A tryptophan flanked by two arginines marks one strand of the target, a DUF3892 domain-containing protein from a Pedobacter species. The binder is a nanobody. All structures and outcomes here are computed from predicted interfaces, not measured.

Target sequence: MSLIMSRHEIKCIDKSNRTNPNERLEFISGLNGNGTRWRVSQEKAIEGIESGKWEFFIMVNGLEIDIEISIYGHYKILKAKTVVNGLEILLSLPECSY

Starting nanobody, the first baseline: QVQLVESGGGLVQPGGSLRLSCVASGFTLSDYDINWFRQAPGKEREFVAGVEPGGGRTYYADSVKGRFTVSRDDAKNTVYLQMNSLKPEDTGVYYCKRIEPDDDLGLWGQGTQVTVSS

This is the structural model for those sequences.
Amino acid sequence: MSLIMSRHEIKCIDKSNRTNPNERLEFISGLNGNGTRWRVSQEKAIEGIESGKWEFFIMVNGLEIDIEISIYGHYKILKAKTVVNGLEILLSLPECSY
Amino acid sequence: QVQLVESGGGLVQPGGSLRLSCVASGFTLSDYDINWFRQAPGKEREFVAGVEPGGGRTYYADSVKGRFTVSRDDAKNTVYLQMNSLKPEDTGVYYCKRIEPDDDLGLWGQGTQVTVSS
């Protein structure tokens, strides 16, 4: 029996219309190995990370950058572990299209 | 236990309609995208339609656009696939799937057979 946490690349996101970057992320999405698209809310992604079910990362110039949970007021949010020029690089991902 | 159960399949003539149901138990359906897939004999499963959490966007394979409508009733923990103007090429076993970050071991239903034949 395998108890392996699965690790997933975020390919695109859905953002709110709010101006505060800490309030913009709504959903993250990527592809499973069988080609199905997955999509989860920020809240469900955090739940998955905390339960040890999932890890997430983004690709920047061929490098994996881990996604971590951060605290904003009374809420948990997702952020990329590394910041570039003060910018949240998770939010620089394209909006998901259908 | 966590499961999805499809129902509503059957034999129908070309041009007919069917409404499939996918009932979830053991988890809250409203937190997930739910997709429908189908598998014809001798072929791989193919994507048919999907619906975002909270009754958001719906999305469809080109082969079913304009004919099929996916919807959700989160109060009943159920997703529906309304299939109109059915064609013989729509024949297959229809599955619903909870879409989540995982390998091929994600949560599937057992499937319901749809047969379009005169």

Numbering runs sequentially along each chain, not by an antibody scheme. Every swap is in the binder.

Q: The starting nanobody has no reliable placement, so its contacts are unknown. What happens on changing aspartate 31 to lysine in CDR1 and proline 101 to glutamate in CDR3?

A: The mutant scores below the baseline. It too lacks a reliable pose, so contacts cannot explain why.

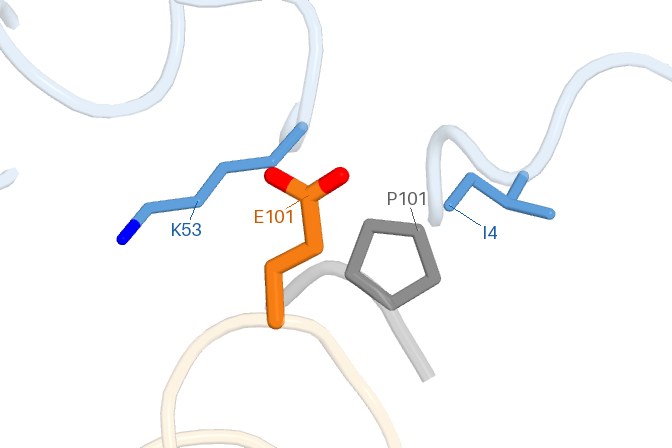
Proline 101 to glutamate near target Ile4 and Lys53, with the old binder overlaid on the new pose (old side chain gray, new orange, target blue). Dashes in these pictures mark polar contacts in a single prediction; the text counts only contacts that most of the models share.

Q: What about proline 101 to glycine and aspartate 104 to glutamine, both in CDR3?

A: The pair is predicted to impair binding. Glycine may loosen the loop, but placement remains too uncertain to tell.

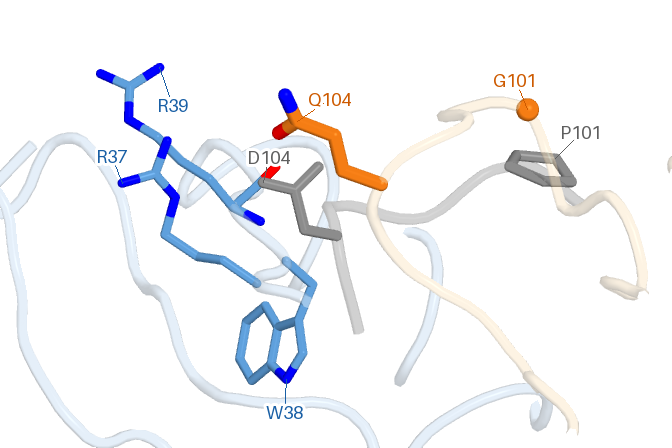
Proline 101 to glycine and aspartate 104 to glutamine, overlaid near target Arg37, Trp38 and Arg39.

Q: In CDR2, how do proline 53 to glutamate and arginine 57 to isoleucine fare?

A: They score about level with the baseline, which stays. No dependable pose emerges.

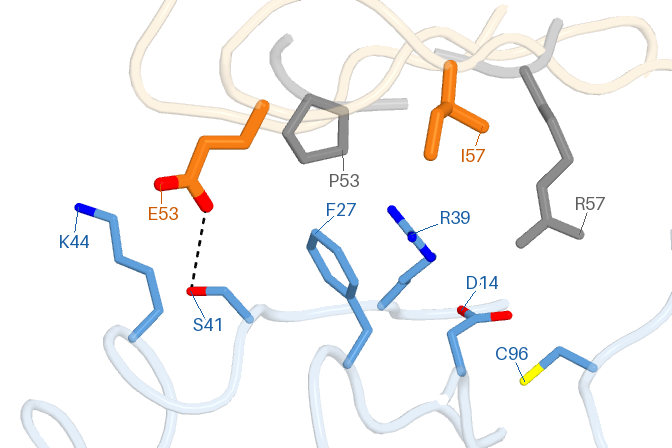
Proline 53 to glutamate and arginine 57 to isoleucine near target Phe27, Arg39 and Lys44.

Q: What follows from tyrosine 59 to methionine in CDR2 and aspartate 104 to valine?

A: These swaps are expected to reduce affinity, again without a trustworthy structure to interpret.

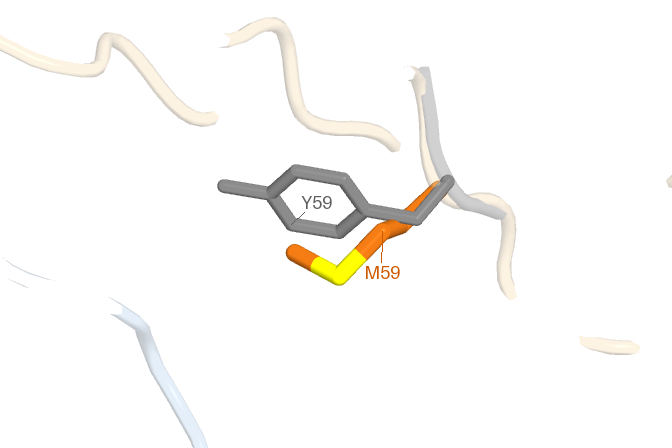
Tyrosine 59 to methionine, overlaid, with no target residue close enough to draw.

Q: What comes of proline 53 to tyrosine and glycine 54 to leucine, neighbours in CDR2?

A: The modelled interface improves, making this the baseline. In a now credible pose, binder Tyr53 makes backbone hydrogen bonds with target Arg39 and Ser41, while binder Leu54 rests against target Phe27. The larger side chains may anchor the loop, though neither is tested alone.

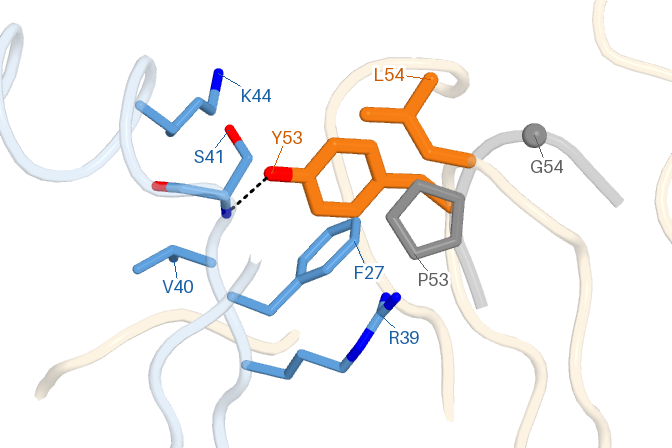
Proline 53 to tyrosine and glycine 54 to leucine near target Phe27, Arg39 and Ser41.

Q: Binder Leu54 touches target Phe27, and CDR3's Asp102 has a backbone hydrogen bond with target Asn32. What do leucine 54 to isoleucine and aspartate 102 to asparagine do?

A: They are predicted to impair binding, and the pose becomes uncertain. Altered branching or lost charge could be responsible.

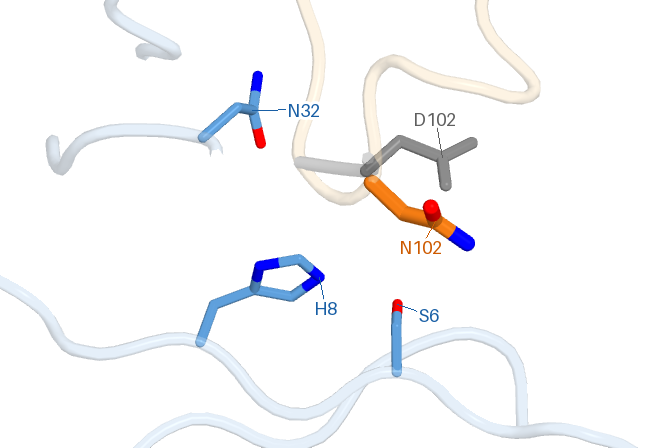
Aspartate 102 to asparagine near target Ser6, His8 and Asn32.

Q: CDR1's Asp33 grazes target Arg39, while binder Asp104 lies against target Asn34 and hydrogen-bonds to it. How about aspartate 33 to tyrosine and aspartate 104 to tryptophan?

A: This mutant scores far below the baseline and cannot be placed reliably. Tryptophan may disrupt the polar contacts with target Asn34, but the swaps' effects cannot be separated.

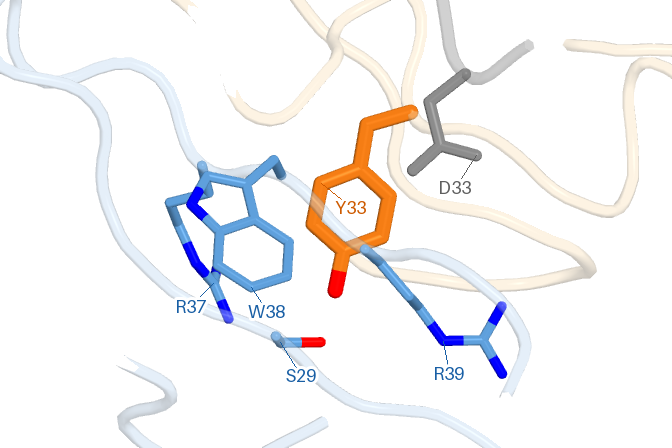
Aspartate 33 to tyrosine near target Ser29, Arg37, Trp38 and Arg39.

Q: Suppose the changes are leucine 54 to aspartate, beside target Phe27, and aspartate 104 to leucine, beside target Asn34?

A: The modelled interface deteriorates sharply, leaving no dependable pose. Both plausibly mismatch their partners: a charge suits an aromatic ring poorly, and leucine's side chain cannot hydrogen-bond.

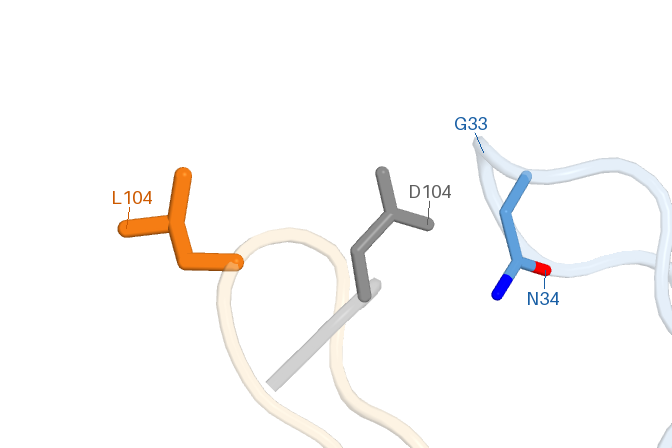
Aspartate 104 to leucine, overlaid on the earlier pose near target Gly33 and Asn34.

Q: In CDR2, Glu52 forms a salt bridge with target Arg39, and Arg57 sits near that same positive charge. Both contact target Tyr98. What of glutamate 52 to aspartate and arginine 57 to lysine?

A: The pair is expected to reduce affinity, and placement turns unreliable. Since both charges are preserved, reach or shape probably matters.

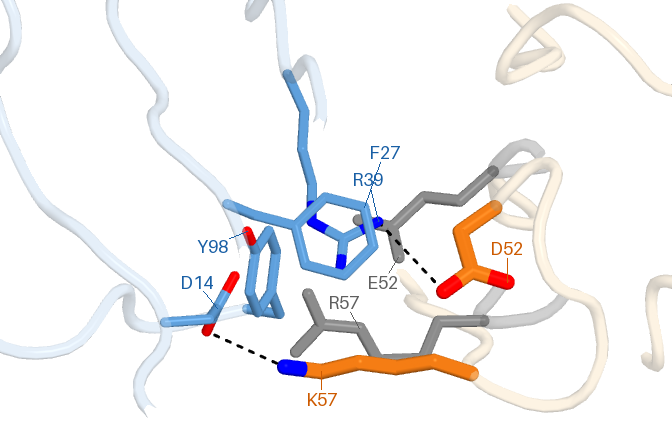
Glutamate 52 to aspartate and arginine 57 to lysine near target Arg39 and Tyr98.

Q: Binder Asp33 only brushes target Arg39, while CDR3's Glu100 has a salt bridge to target Lys53 and a backbone hydrogen bond to target Asn32. What results from aspartate 33 to asparagine and glutamate 100 to methionine?

A: The mutant scores far above the baseline and replaces it. Binder Met100 keeps the backbone bond and nestles against target Val40, Lys44 and Trp54. Binder Asn33 contacts target Arg37 and hydrogen-bonds to its backbone.

The pose also shifts: backbone bonding with target Arg39 passes from binder Tyr53 to Ser30 and Asp31, and the latter meets target Phe27. Covering nonpolar surface may be worth more than the salt bridge, though either swap could drive the gain.

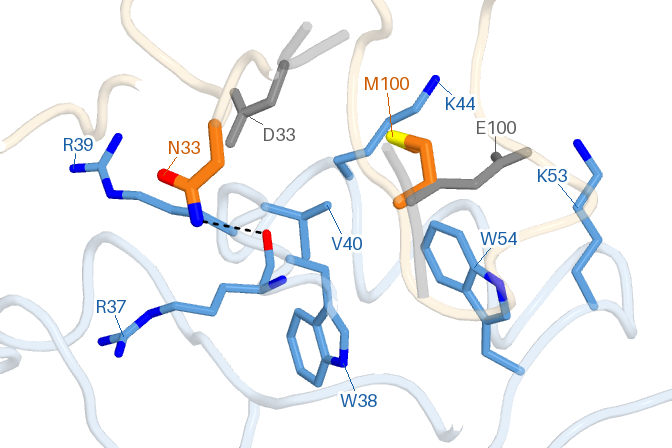
Aspartate 33 to asparagine and glutamate 100 to methionine near target Arg37, Val40, Lys44 and Trp54.

Q: CDR1's Tyr32 leans on target Val40, and binder Leu54 now meets target Tyr98. How do tyrosine 32 to glutamate and leucine 54 to glutamate fare?

A: They are predicted to impair binding severely. Binder Glu32 gains a salt bridge to target Lys44, but binder Glu54 finds no steady partner, and CDR1's backbone bonds to target Arg39 disappear. The new charge pair apparently cannot repay the lost packing and bonds.

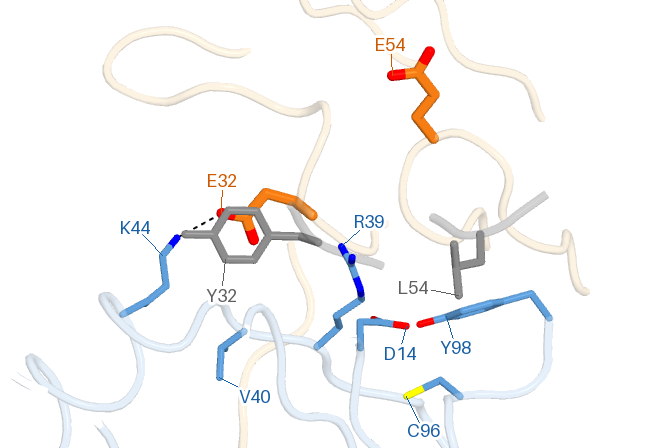
Tyrosine 32 and leucine 54 to glutamate near target Val40, Lys44 and Tyr98.

Q: Binder Asp31 contacts target Phe27 and Arg39. Binder Pro101 sits among target His8, Trp38, Val40, Trp54 and Phe56. What happens with aspartate 31 to threonine and proline 101 to leucine?

A: Predicted affinity falls steeply, and no reliable pose remains. Proline's compact, rigid ring probably fits this aromatic pocket better than leucine, although threonine may contribute.

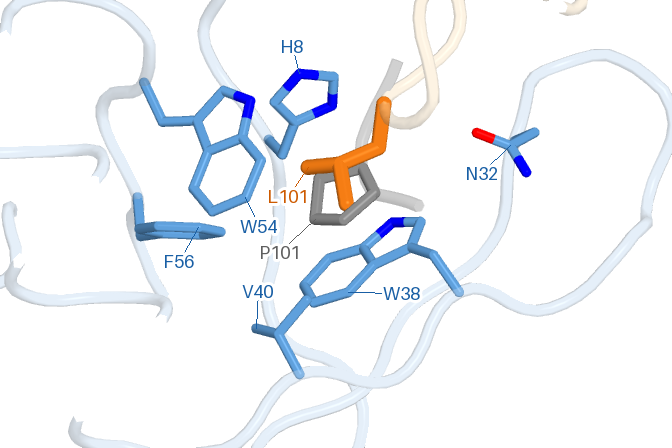
Proline 101 to leucine near target His8, Trp38, Val40, Trp54 and Phe56.

Q: Binder Tyr59 skims target Arg37, and binder Asp102 has backbone hydrogen bonds with target His8 and Asn32. What about tyrosine 59 to phenylalanine and aspartate 102 to valine?

A: The modelled interface deteriorates greatly. Binder Phe59 has no lasting contact. Binder Val102 holds target Asn32 but loses the His8 bond, and the backbone bond from binder Pro101 to target Trp54 also goes. Branched valine may distort the loop.

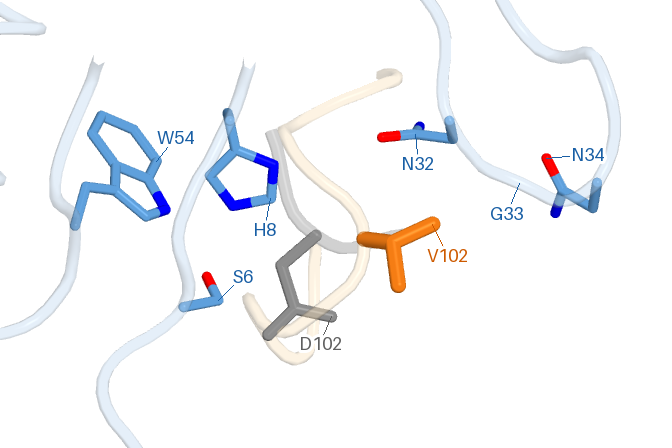
Aspartate 102 to valine near target His8, Asn32 and Trp54.

Q: Binder Asn33 bonds to target Arg37, and CDR3's Ile99 lies along target Thr36, Arg37 and Trp38. What do asparagine 33 to arginine and isoleucine 99 to leucine bring?

A: The mutant scores far below the baseline, with its placement in doubt. The target's arginines may repel the added one, or leucine may fit the strand less well.

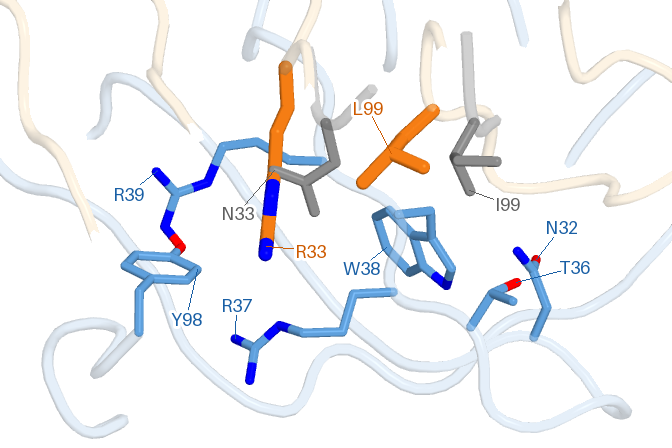
Asparagine 33 to arginine and isoleucine 99 to leucine near target Thr36, Arg37, Trp38 and Arg39.

Q: CDR1's Leu29 has no steady target contact, while binder Asn33 still engages target Arg37. What follows from leucine 29 to valine and asparagine 33 to tyrosine?

A: The pair is expected to enhance affinity and joins the baseline. Binder Tyr33 hydrogen-bonds to target Ser29 and spreads across Arg37, Trp38 and Arg39. Binder Val29 stays out of steady contact, so the broad ring is the likelier cause, though an indirect effect is possible. Tyrosine's earlier poor showing here may reflect the accompanying tryptophan or the older pose.

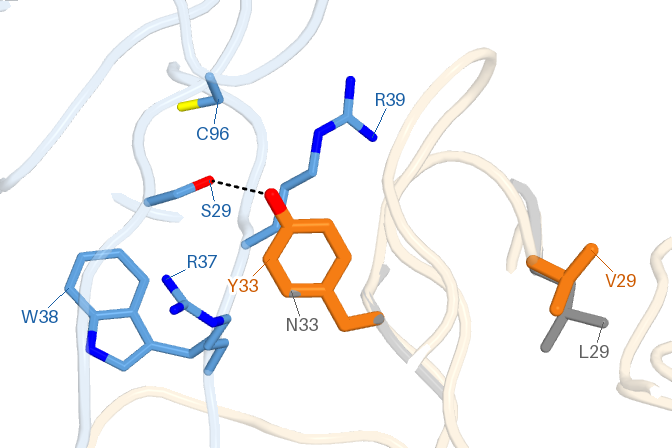
Leucine 29 to valine and asparagine 33 to tyrosine, with target Ser29, Arg37, Trp38 and Arg39.

Q: Binder Asp31 touches target Phe27, and binder Asp102 bonds to target His8 and Asn32. How do aspartate 31 to tyrosine and aspartate 102 to glutamate fare?

A: They are predicted to impair binding greatly. Binder Tyr31 keeps target Phe27 and adds a backbone bond to Arg39. Binder Glu102 reaches target Lys53 and Trp54 but loses the His8 bond, while binder Asp103 releases target Asn34 and binder Tyr33 loses its bond to target Ser29. The longer acid may pull CDR3 out of position, or the new ring may displace CDR1.

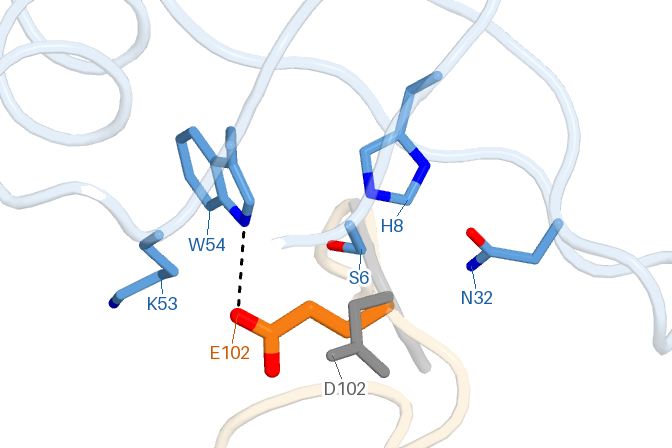
Aspartate 102 to glutamate near target His8, Asn32, Lys53 and Trp54.

The best design carries Val29, Tyr33, Tyr53, Leu54 and Met100. It scores far above the start and has a confidently modelled interface.

Final sequence: QVQLVESGGGLVQPGGSLRLSCVASGFTVSDYYINWFRQAPGKEREFVAGVEYLGGRTYYADSVKGRFTVSRDDAKNTVYLQMNSLKPEDTGVYYCKRIMPDDDLGLWGQGTQVTVSS

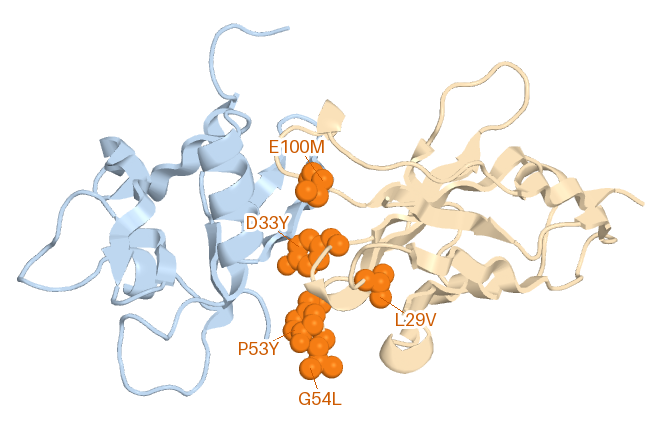
The final complex, with the target pale blue, the binder pale orange and side chains changed from the start as orange spheres.

The predictions favor a CDR3 that fits nonpolar side chains around target Trp38, Val40 and Trp54: binder Ile99 along the strand, flexible Met100, compact Pro101 in the aromatic pocket, and Leu105 alongside. They favor short polar residues next door, with binder Asp102 making backbone bonds to target His8 and Asn32, and binder Asp103 bonding to target Asn34 and Thr36. From the other loops, binder tyrosines 32, 33 and 53 cover the target strand from Arg37 to Val40, while binder Glu52 pairs with target Arg37.

Because the swaps come in pairs, the cautions are tentative. The models disfavor trading packing for charge at binder positions 32 and 54, placing arginine at 33, and reshaping positions 99, 101 or 102, even with similar side chains.